# Reading a minibinder's interface, one design at a time

The target is a protein from a Bacteroidota bacterium that contains a dinitrogenase iron-molybdenum cofactor biosynthesis domain. Its binding site spans part of a helix and a nearby stretch of strands and loops.

Target sequence: MRIAFALNIDGEFEKTHFGDADKYCIYNYANGELNLLFEEVNQFKSMDEESVHGKKEKADQIIKFLEDKTVTVLVSRQFGENVRYIASLFIPVKVKEEVPEKVKAILIKHMRWLQDEIENHSERYNMFVMDRGILKQAVKKPRV

The 94-residue starting minibinder: MVERFVELLAGVDDPEKREARRRVAAEIIAEAGGVDEDDYVLSLHEDGSVSLKYADVDDPSTRYELRATADGRRMRYYRIRGGRRRLLSSRRVR

In silico complex, binder last:
Amino acid sequence: MRIAFALNIDGEFEKTHFGDADKYCIYNYANGELNLLFEEVNQFKSMDEESVHGKKEKADQIIKFLEDKTVTVLVSRQFGENVRYIASLFIPVKVKEEVPEKVKAILIKHMRWLQDEIENHSERYNMFVMDRGILKQAVKKPRV
Amino acid sequence: MVERFVELLAGVDDPEKREARRRVAAEIIAEAGGVDEDDYVLSLHEDGSVSLKYADVDDPSTRYELRATADGRRMRYYRIRGGRRRLLSSRRVR
């Protein structure tokens, strides 16, 4: 299982959405630990988000990049308007004020629930929210 | 664990309802035995019902689920193994 953290240059979670991150730190879960595999600069950070097409194109490029790294979990403070699209491909984990080291510890402790989500999802993953532990919530279907 | 479960239910601000729900939930869990209070997941379902799920301490393939109806008036307790859910008890709450 590979888990991407959307971080700023200082190594804290990006305050806005995942697409504004300076970098993605991609961890592999093995033997009860999260080990860093890749630290990748967000080459798409400067892409234009002023239009609907620009926002989707930026999200698509970042998503393709993460899929190429076989990421299954995306951790960010916000996901923006693309959360439904993200939840069809990755387990979205929403953080509040937790620092990356604390988030790693919480994910390791509750890894069985991420595993269960991978094995038992249908069309879309549920979102996991950091809130004194983890809370699982459905991501609403898009409007027709 | 139980307090967080109750906090997600409708009517949580009513002290009498809150205490009745907490007591029933705690009784069901106490009868079931060993629970890791630090390793559980809460689920808020689209219909407003709330689930508390945790693993068996001795059998990692077994899950238990306590599910409250959206109005908080009924709690159902399930054992889950191999994708099969078996109702173990159902209790009414005031």

All structures and effects on binding described here are computed, and none is measured. Each design is compared with the parent sequence, the best so far, and its replacements are carried forward only if it ranks better. Replacements are always in the binder.

## The first strand and its neighbors

What happens on changing tyrosine 40 to phenylalanine and serine 43 to threonine? Tyr40, in a loop, grazes the target's His110, Trp113, Arg132 and Ile134, while Ser43, on the first strand, rests against target Lys136.

The design ranks better and becomes the parent sequence. Phe40 keeps the light contacts except Arg132, and Thr43 still meets Lys136. Threonine's preference for strands may contribute, but neither replacement is tested alone.

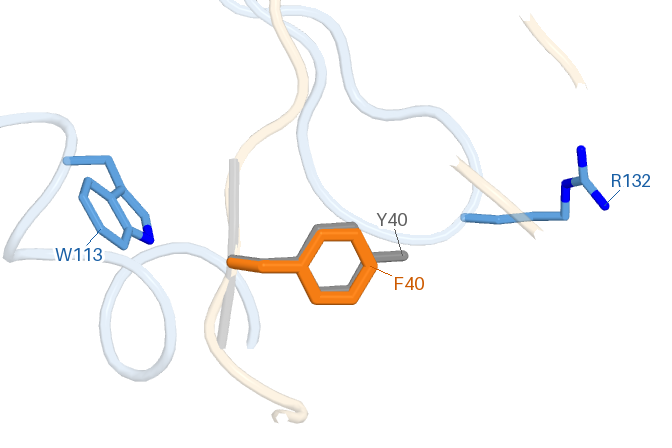
Tyrosine 40 to phenylalanine near Trp113 and Arg132, with the old side chain gray, the new one orange and target residues blue. Only one of the repeated predictions is pictured each time, with dashes for its possible hydrogen bonds; only those that persist from model to model count as bonds in the text.

How does the binder fare with lysine 53 to leucine and tyrosine 54 to phenylalanine? On the second strand, Lys53 lies against target Trp113, near the like charge of target Lys136, and Tyr54 only brushes Trp113.

The pair is expected to hurt. Both new residues meet Trp113 much as before and the charge repulsion is gone, so the contacts leave the loss unexplained.

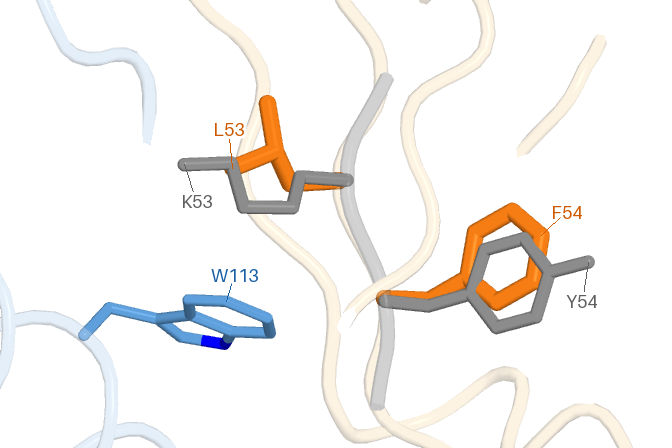
Lysine 53 to leucine and tyrosine 54 to phenylalanine, beside target Trp113.

What follows from aspartate 39 to glutamate with leucine 44 to isoleucine? The loop residue Asp39 hydrogen-bonds to target His110 and Trp113 and forms a salt bridge with Arg112. Leu44, on the first strand, pairs its backbone with target Lys136.

This design is predicted to bind far more weakly. Ile44 keeps the pairing and adds contact with target Leu135, while Glu39 keeps the salt bridge but loses the hydrogen bonds. The longer acid may overshoot those partners, though Ile44 could share the blame.

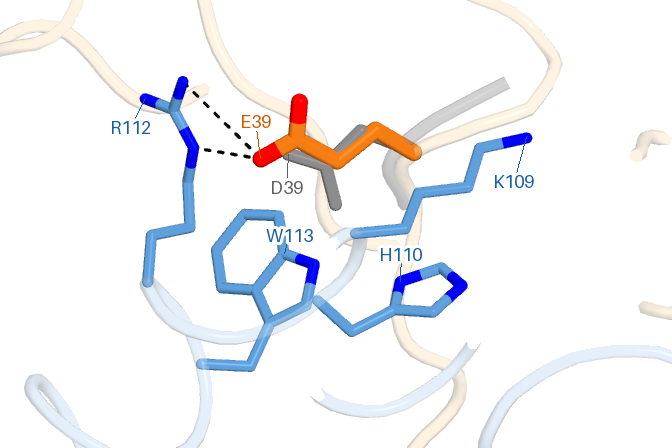
Aspartate 39 to glutamate, with target Lys109, His110, Arg112 and Trp113.

And aspartate 39 to valine with leucine 42 to glutamine? Asp39 holds the polar contacts just described, and Leu42, on the first strand, bonds backbone to backbone with target Lys136.

The result ranks worse. Val39 merely leans on target Lys109, having no group for the old bonds. Gln42 touches target Ile134 and pairs with Leu135 and Gln137 instead, suggesting a shifted strand. Either change could be responsible.

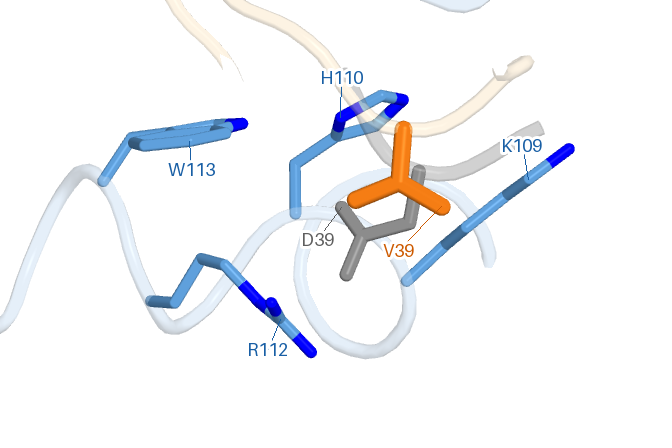
Aspartate 39 to valine, with target Lys109, His110, Arg112 and Trp113.

## The first helix and the surface around Trp113

What does glycine 11 to asparagine do, at a loop position with no lasting target contact?

It is predicted to destabilize the complex. Asn11 skims target Lys94, Val129 and Leu135. The binder's first helix gains packing through Glu7 and Leu8, but its Arg4 loses a hydrogen bond to the backbone of target Asp131. The cost may come from this altered pose more than from asparagine itself.

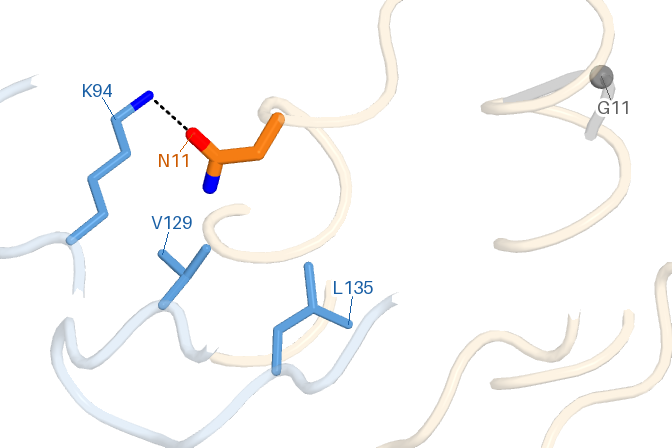
Glycine 11 to asparagine near target Lys94, Val129 and Leu135, with the old binder laid onto the new pose.

What about arginine 63 to tyrosine? From the third strand, Arg63 lies on target Trp113 and makes a salt bridge with Asp116, close to the like-charged Arg112.

Weaker binding is predicted. Tyr63 keeps only the Trp113 contact, suggesting that the salt bridge is worth more than relief from the repulsion.

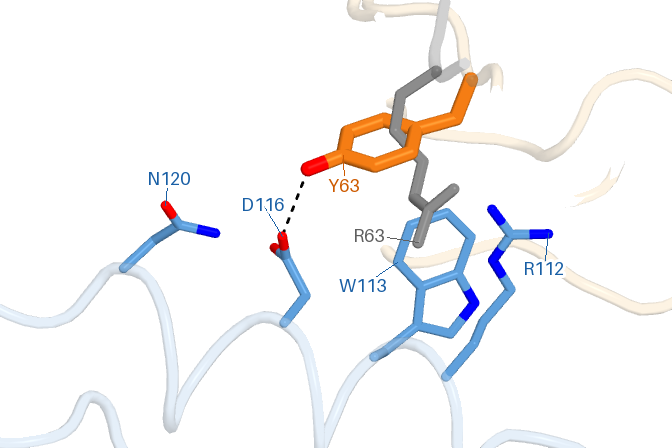
Arginine 63 to tyrosine, with target Arg112, Trp113, Asp116 and Asn120.

How do arginine 4 to glycine and phenylalanine 40 to asparagine play out? Arg4 rests on target Arg132, despite their shared charge, and hydrogen-bonds to the backbone of Asp131 and Arg132. Phe40 lightly touches target His110, Trp113 and Ile134.

The design ranks far worse, and no reliable bound arrangement emerges, so new contacts cannot be read. Glycine removes the bonding side chain and tends to loosen helices, a plausible cause that cannot be separated from Asn40.

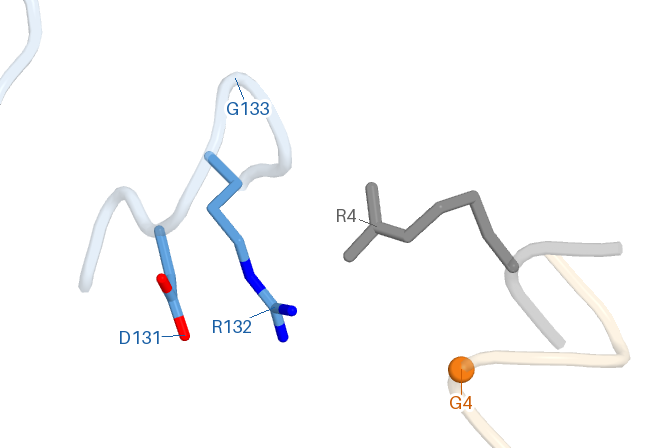
Arginine 4 to glycine, with target Asp131, Arg132 and Gly133.

What is the effect of lysine 53 to phenylalanine, where the lysine meets target Trp113 near Lys136?

The replacement is expected to hurt. Phe53 still sits on Trp113 and binder Leu42 gains contact with target Leu135, but binder Asp39 loses its hydrogen bond to His110. The ring may disturb the neighboring polar contacts.

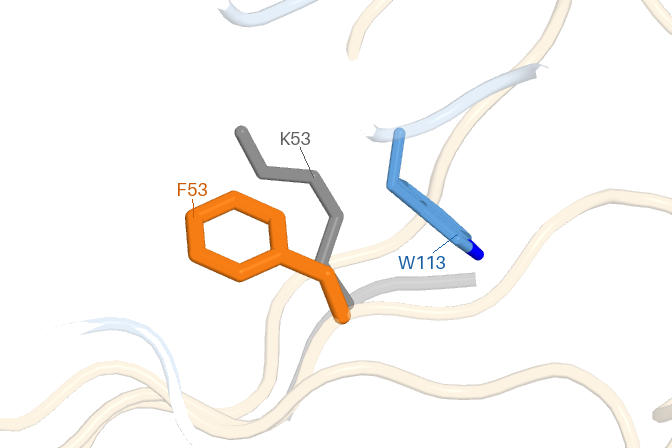
Lysine 53 to phenylalanine, beside target Trp113.

What comes of arginine 4 to tyrosine, given the arginine's hold on target Asp131 and Arg132?

The binder is predicted to bind more weakly. Tyr4 hydrogen-bonds to the backbone of target Val129, Asp131 and Gly133 and packs against Val129, Gly133, Ile134 and Leu135. Binder Phe40 gains contacts too, but Glu7 loses its salt bridge with target Arg132. The added contacts apparently do not repay the loss of the original arrangement.

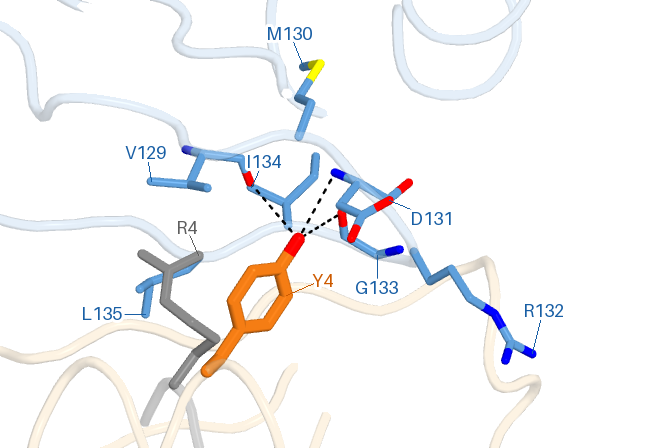
Arginine 4 to tyrosine along target Val129 to Leu135, with the old binder laid onto the new pose.

Where does lysine 53 to alanine lead, trimming the side chain that lies on target Trp113 near Lys136?

It ranks worse. Ala53 still touches Trp113, while binder Asp38 and Asp39 gain contacts with target His110 and Lys109, respectively. However, Asp39 loses its bond to His110, Arg4 its packing on target Arg132, and Glu7 its salt bridge. Lysine may help hold the overall pose, perhaps by being both long and polar.

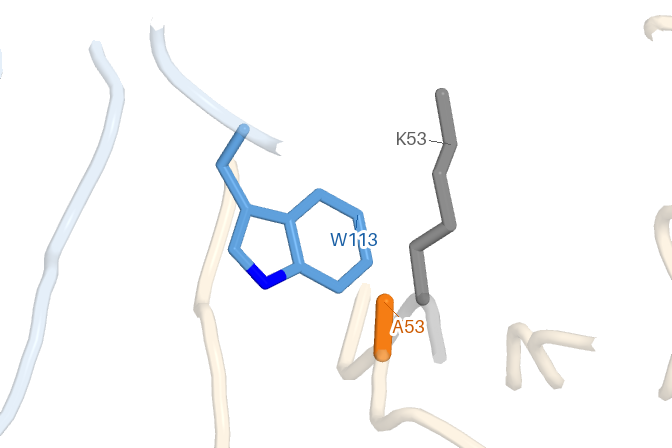
Lysine 53 to alanine, beside target Trp113.

## The paired strand and the binder's loops

What results from phenylalanine 40 to leucine with leucine 42 to isoleucine? Phe40 grazes target His110, Trp113 and Ile134, and Leu42 pairs with the backbone of Lys136.

Together they are predicted to destabilize the complex greatly. Both new residues bond to the backbone of target Ile134, and Ile42 keeps the Lys136 pairing and touches Leu135. Yet binder Arg4 loses its hydrogen bonds and packing at target Asp131 and Arg132, which may outweigh those gains.

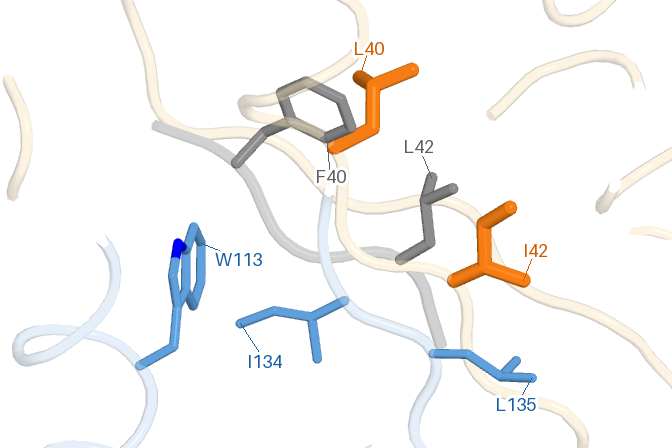
Leucine 42 to isoleucine and phenylalanine 40 to leucine, with target Trp113, Ile134 and Leu135.

How does valine 41 to leucine fare alongside tyrosine 54 to tryptophan? Val41, on the first strand, nestles against target Trp113, Ile134 and Lys136, while Tyr54 only brushes Trp113.

Tighter binding is predicted, and this becomes the parent sequence. Leu41 also reaches target Phe128, while Trp54 remains marginal. Binder Asp36, Asp38 and Leu42 gain contacts, although Asp39 loses its hydrogen bonds and Arg4 its bond to the Arg132 backbone. Fuller hydrophobic packing by leucine is a reasonable explanation, but its share is not isolated.

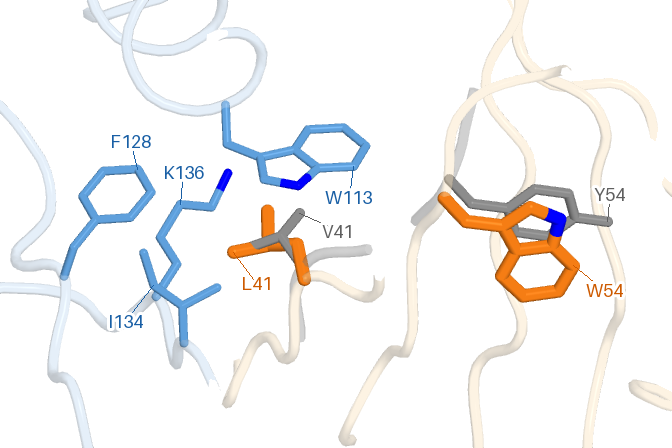
Valine 41 to leucine and tyrosine 54 to tryptophan, with target Trp113, Phe128, Ile134 and Lys136.

What does phenylalanine 40 to glutamine bring, where the ring lightly touches target His110, Trp113 and Ile134?

It is expected to help, and Gln40 joins the parent sequence. Its own contacts stay light, but binder Asp39 regains its hydrogen bonds to His110 and Trp113, as Asp36 and Asp38 give up their new contacts. Glutamine probably acts indirectly, letting the loop position Asp39.

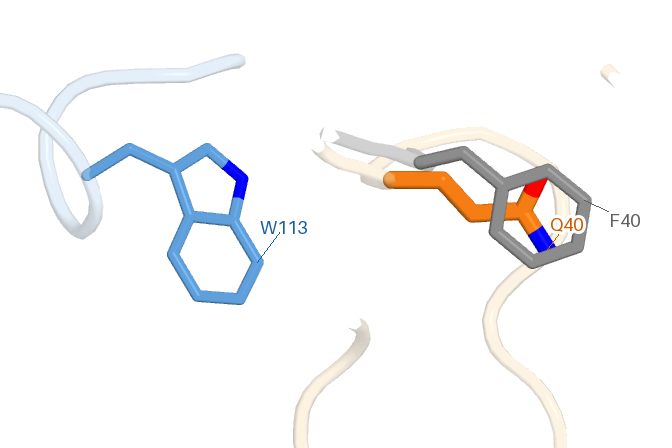
Phenylalanine 40 to glutamine, beside target Trp113.

What if glutamine 40 to phenylalanine is combined with lysine 53 to phenylalanine? Gln40 skims target His110, Trp113 and Ile134, and Lys53 lies on Trp113 near Lys136.

The combination ranks worse. Phe53 keeps the Trp113 contact and Phe40 loses it, while binder Asp39 loses its hydrogen bonds and its salt bridge with target Arg112. This fits earlier comparisons, in which phenylalanine is the poorer choice at each position.

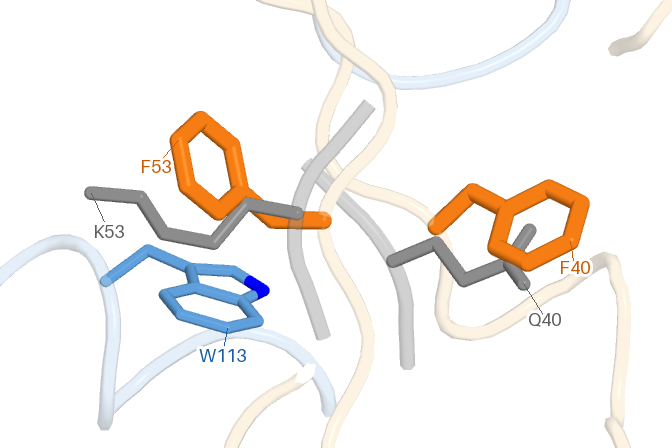
Glutamine 40 to phenylalanine and lysine 53 to phenylalanine, beside target Trp113.

What happens with leucine 44 to tyrosine and arginine 63 to lysine? Leu44 pairs with the backbone of target Lys136, and Arg63 contacts Trp113 and bridges to Asp116.

Much weaker binding is predicted. Tyr44 preserves the pairing and Lys63 the Trp113 contact, but the salt bridge disappears. Lysine may lack arginine's reach, and the ring at 44 may add its own cost.

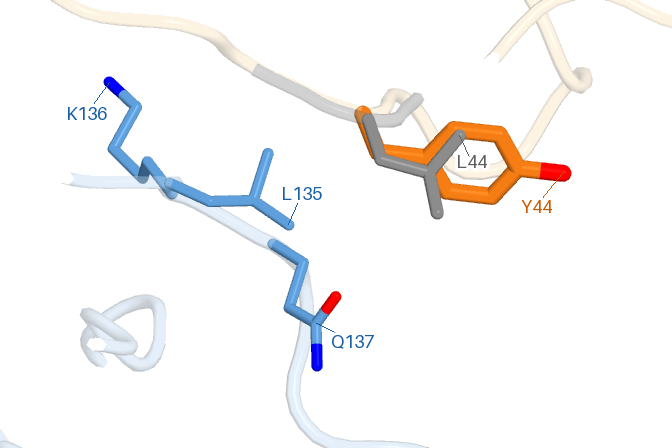
Leucine 44 to tyrosine, with target Leu135, Lys136 and Gln137.

What about leucine 42 to glutamate? Leu42 now pairs with the backbone of target Ile134 and Lys136 and rests on Leu135.

This is expected to hurt. Glu42 retains only the Lys136 pairing. Binder Arg4 and Leu8 find new contacts, but Arg4 loses a salt bridge with target Asp131, Asp39 its bond to His110, and Leu41 its packing on Ile134. A charge probably suits the greasy Leu135 poorly.

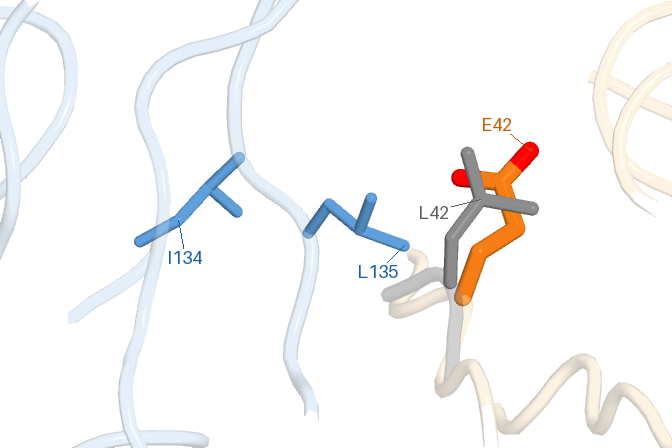
Leucine 42 to glutamate, with target Ile134 and Leu135.

How do glutamine 40 to asparagine and leucine 44 to phenylalanine compare with the parent sequence? Gln40 grazes target His110, Trp113 and Ile134, and Leu44 pairs with Lys136.

They rank far worse. Phe44 keeps the pairing, Asn40 makes backbone hydrogen bonds with His110 and Trp113, and binder Asp38 engages target Lys109. Meanwhile Asp39 loses His110, and Leu41 and Leu42 lose their hold on Ile134. The loop and strand seem to shift, and either replacement could be the cause.

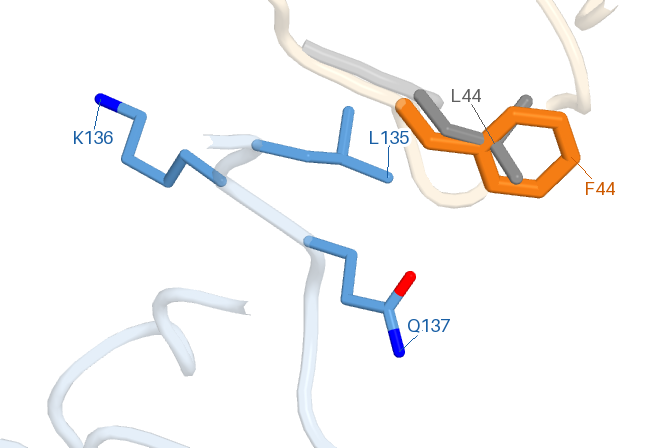
Leucine 44 to phenylalanine, with target Leu135, Lys136 and Gln137.

What does glycine 11 to asparagine do in the present parent sequence, where the glycine again has no lasting target contact?

The ranking is about the same, so glycine stays. Asn11 also keeps clear of the target, suggesting that its earlier cost depends on the surrounding sequence and pose.

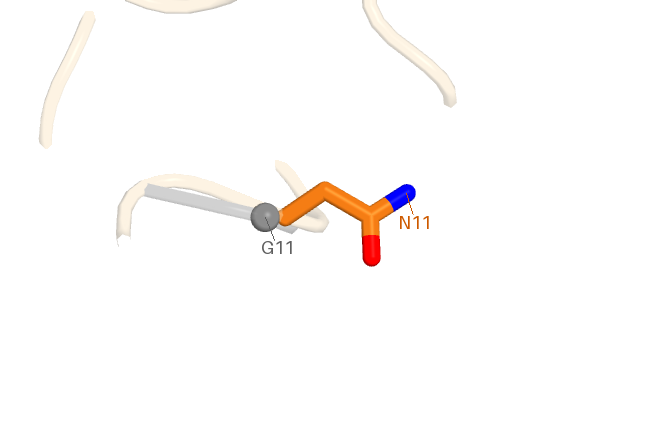
Glycine 11 to asparagine, with no target residue close enough to draw.

## What this target wants from a binder

The best design carries Gln40, Leu41, Thr43 and Trp54. It ranks far better than the start, with a confidently predicted interface.

Its sequence: MVERFVELLAGVDDPEKREARRRVAAEIIAEAGGVDEDDQLLTLHEDGSVSLKWADVDDPSTRYELRATADGRRMRYYRIRGGRRRLLSSRRVR

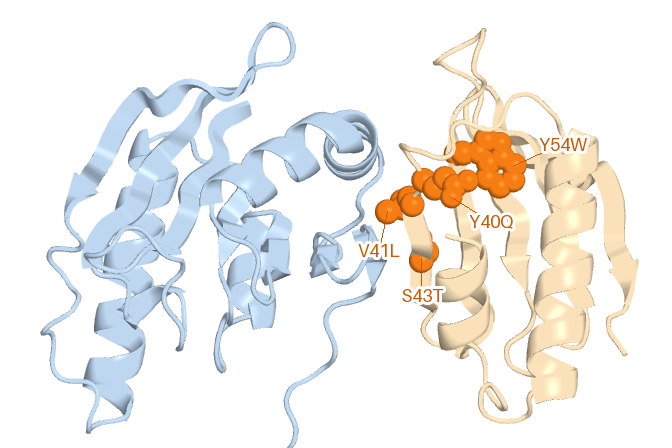
The final complex, with the target pale blue, the binder pale orange and side chains that differ from the start as orange spheres.

The predictions favor a binder strand whose Leu42 and Leu44 pair with the target backbone at Ile134 and Lys136, with Thr43 against Lys136. Leu41 fills the hydrophobic patch of target Trp113, Phe128 and Ile134, though it and Trp54 are only tested together.

Around this core, they favor specific polar side chains. The binder's short, acidic Asp39 serves target His110, Arg112 and Trp113, with glutamine beside it at 40. Binder Arg63 reaches target Asp116, Arg4 and Glu7 hold the Asp131 and Arg132 loop, and Lys53 lies on Trp113 despite a nearby like charge.

The predictions argue against hydrophobic replacements at 53, tyrosine at 4 or 63, and glutamate at 42. Every design that alters Leu44 ranks far worse, though always with a second replacement. Above all, they discourage gaining contacts at the expense of the polar ones made by Arg4, Glu7, Asp39 and Arg63, unless something such as better core packing compensates.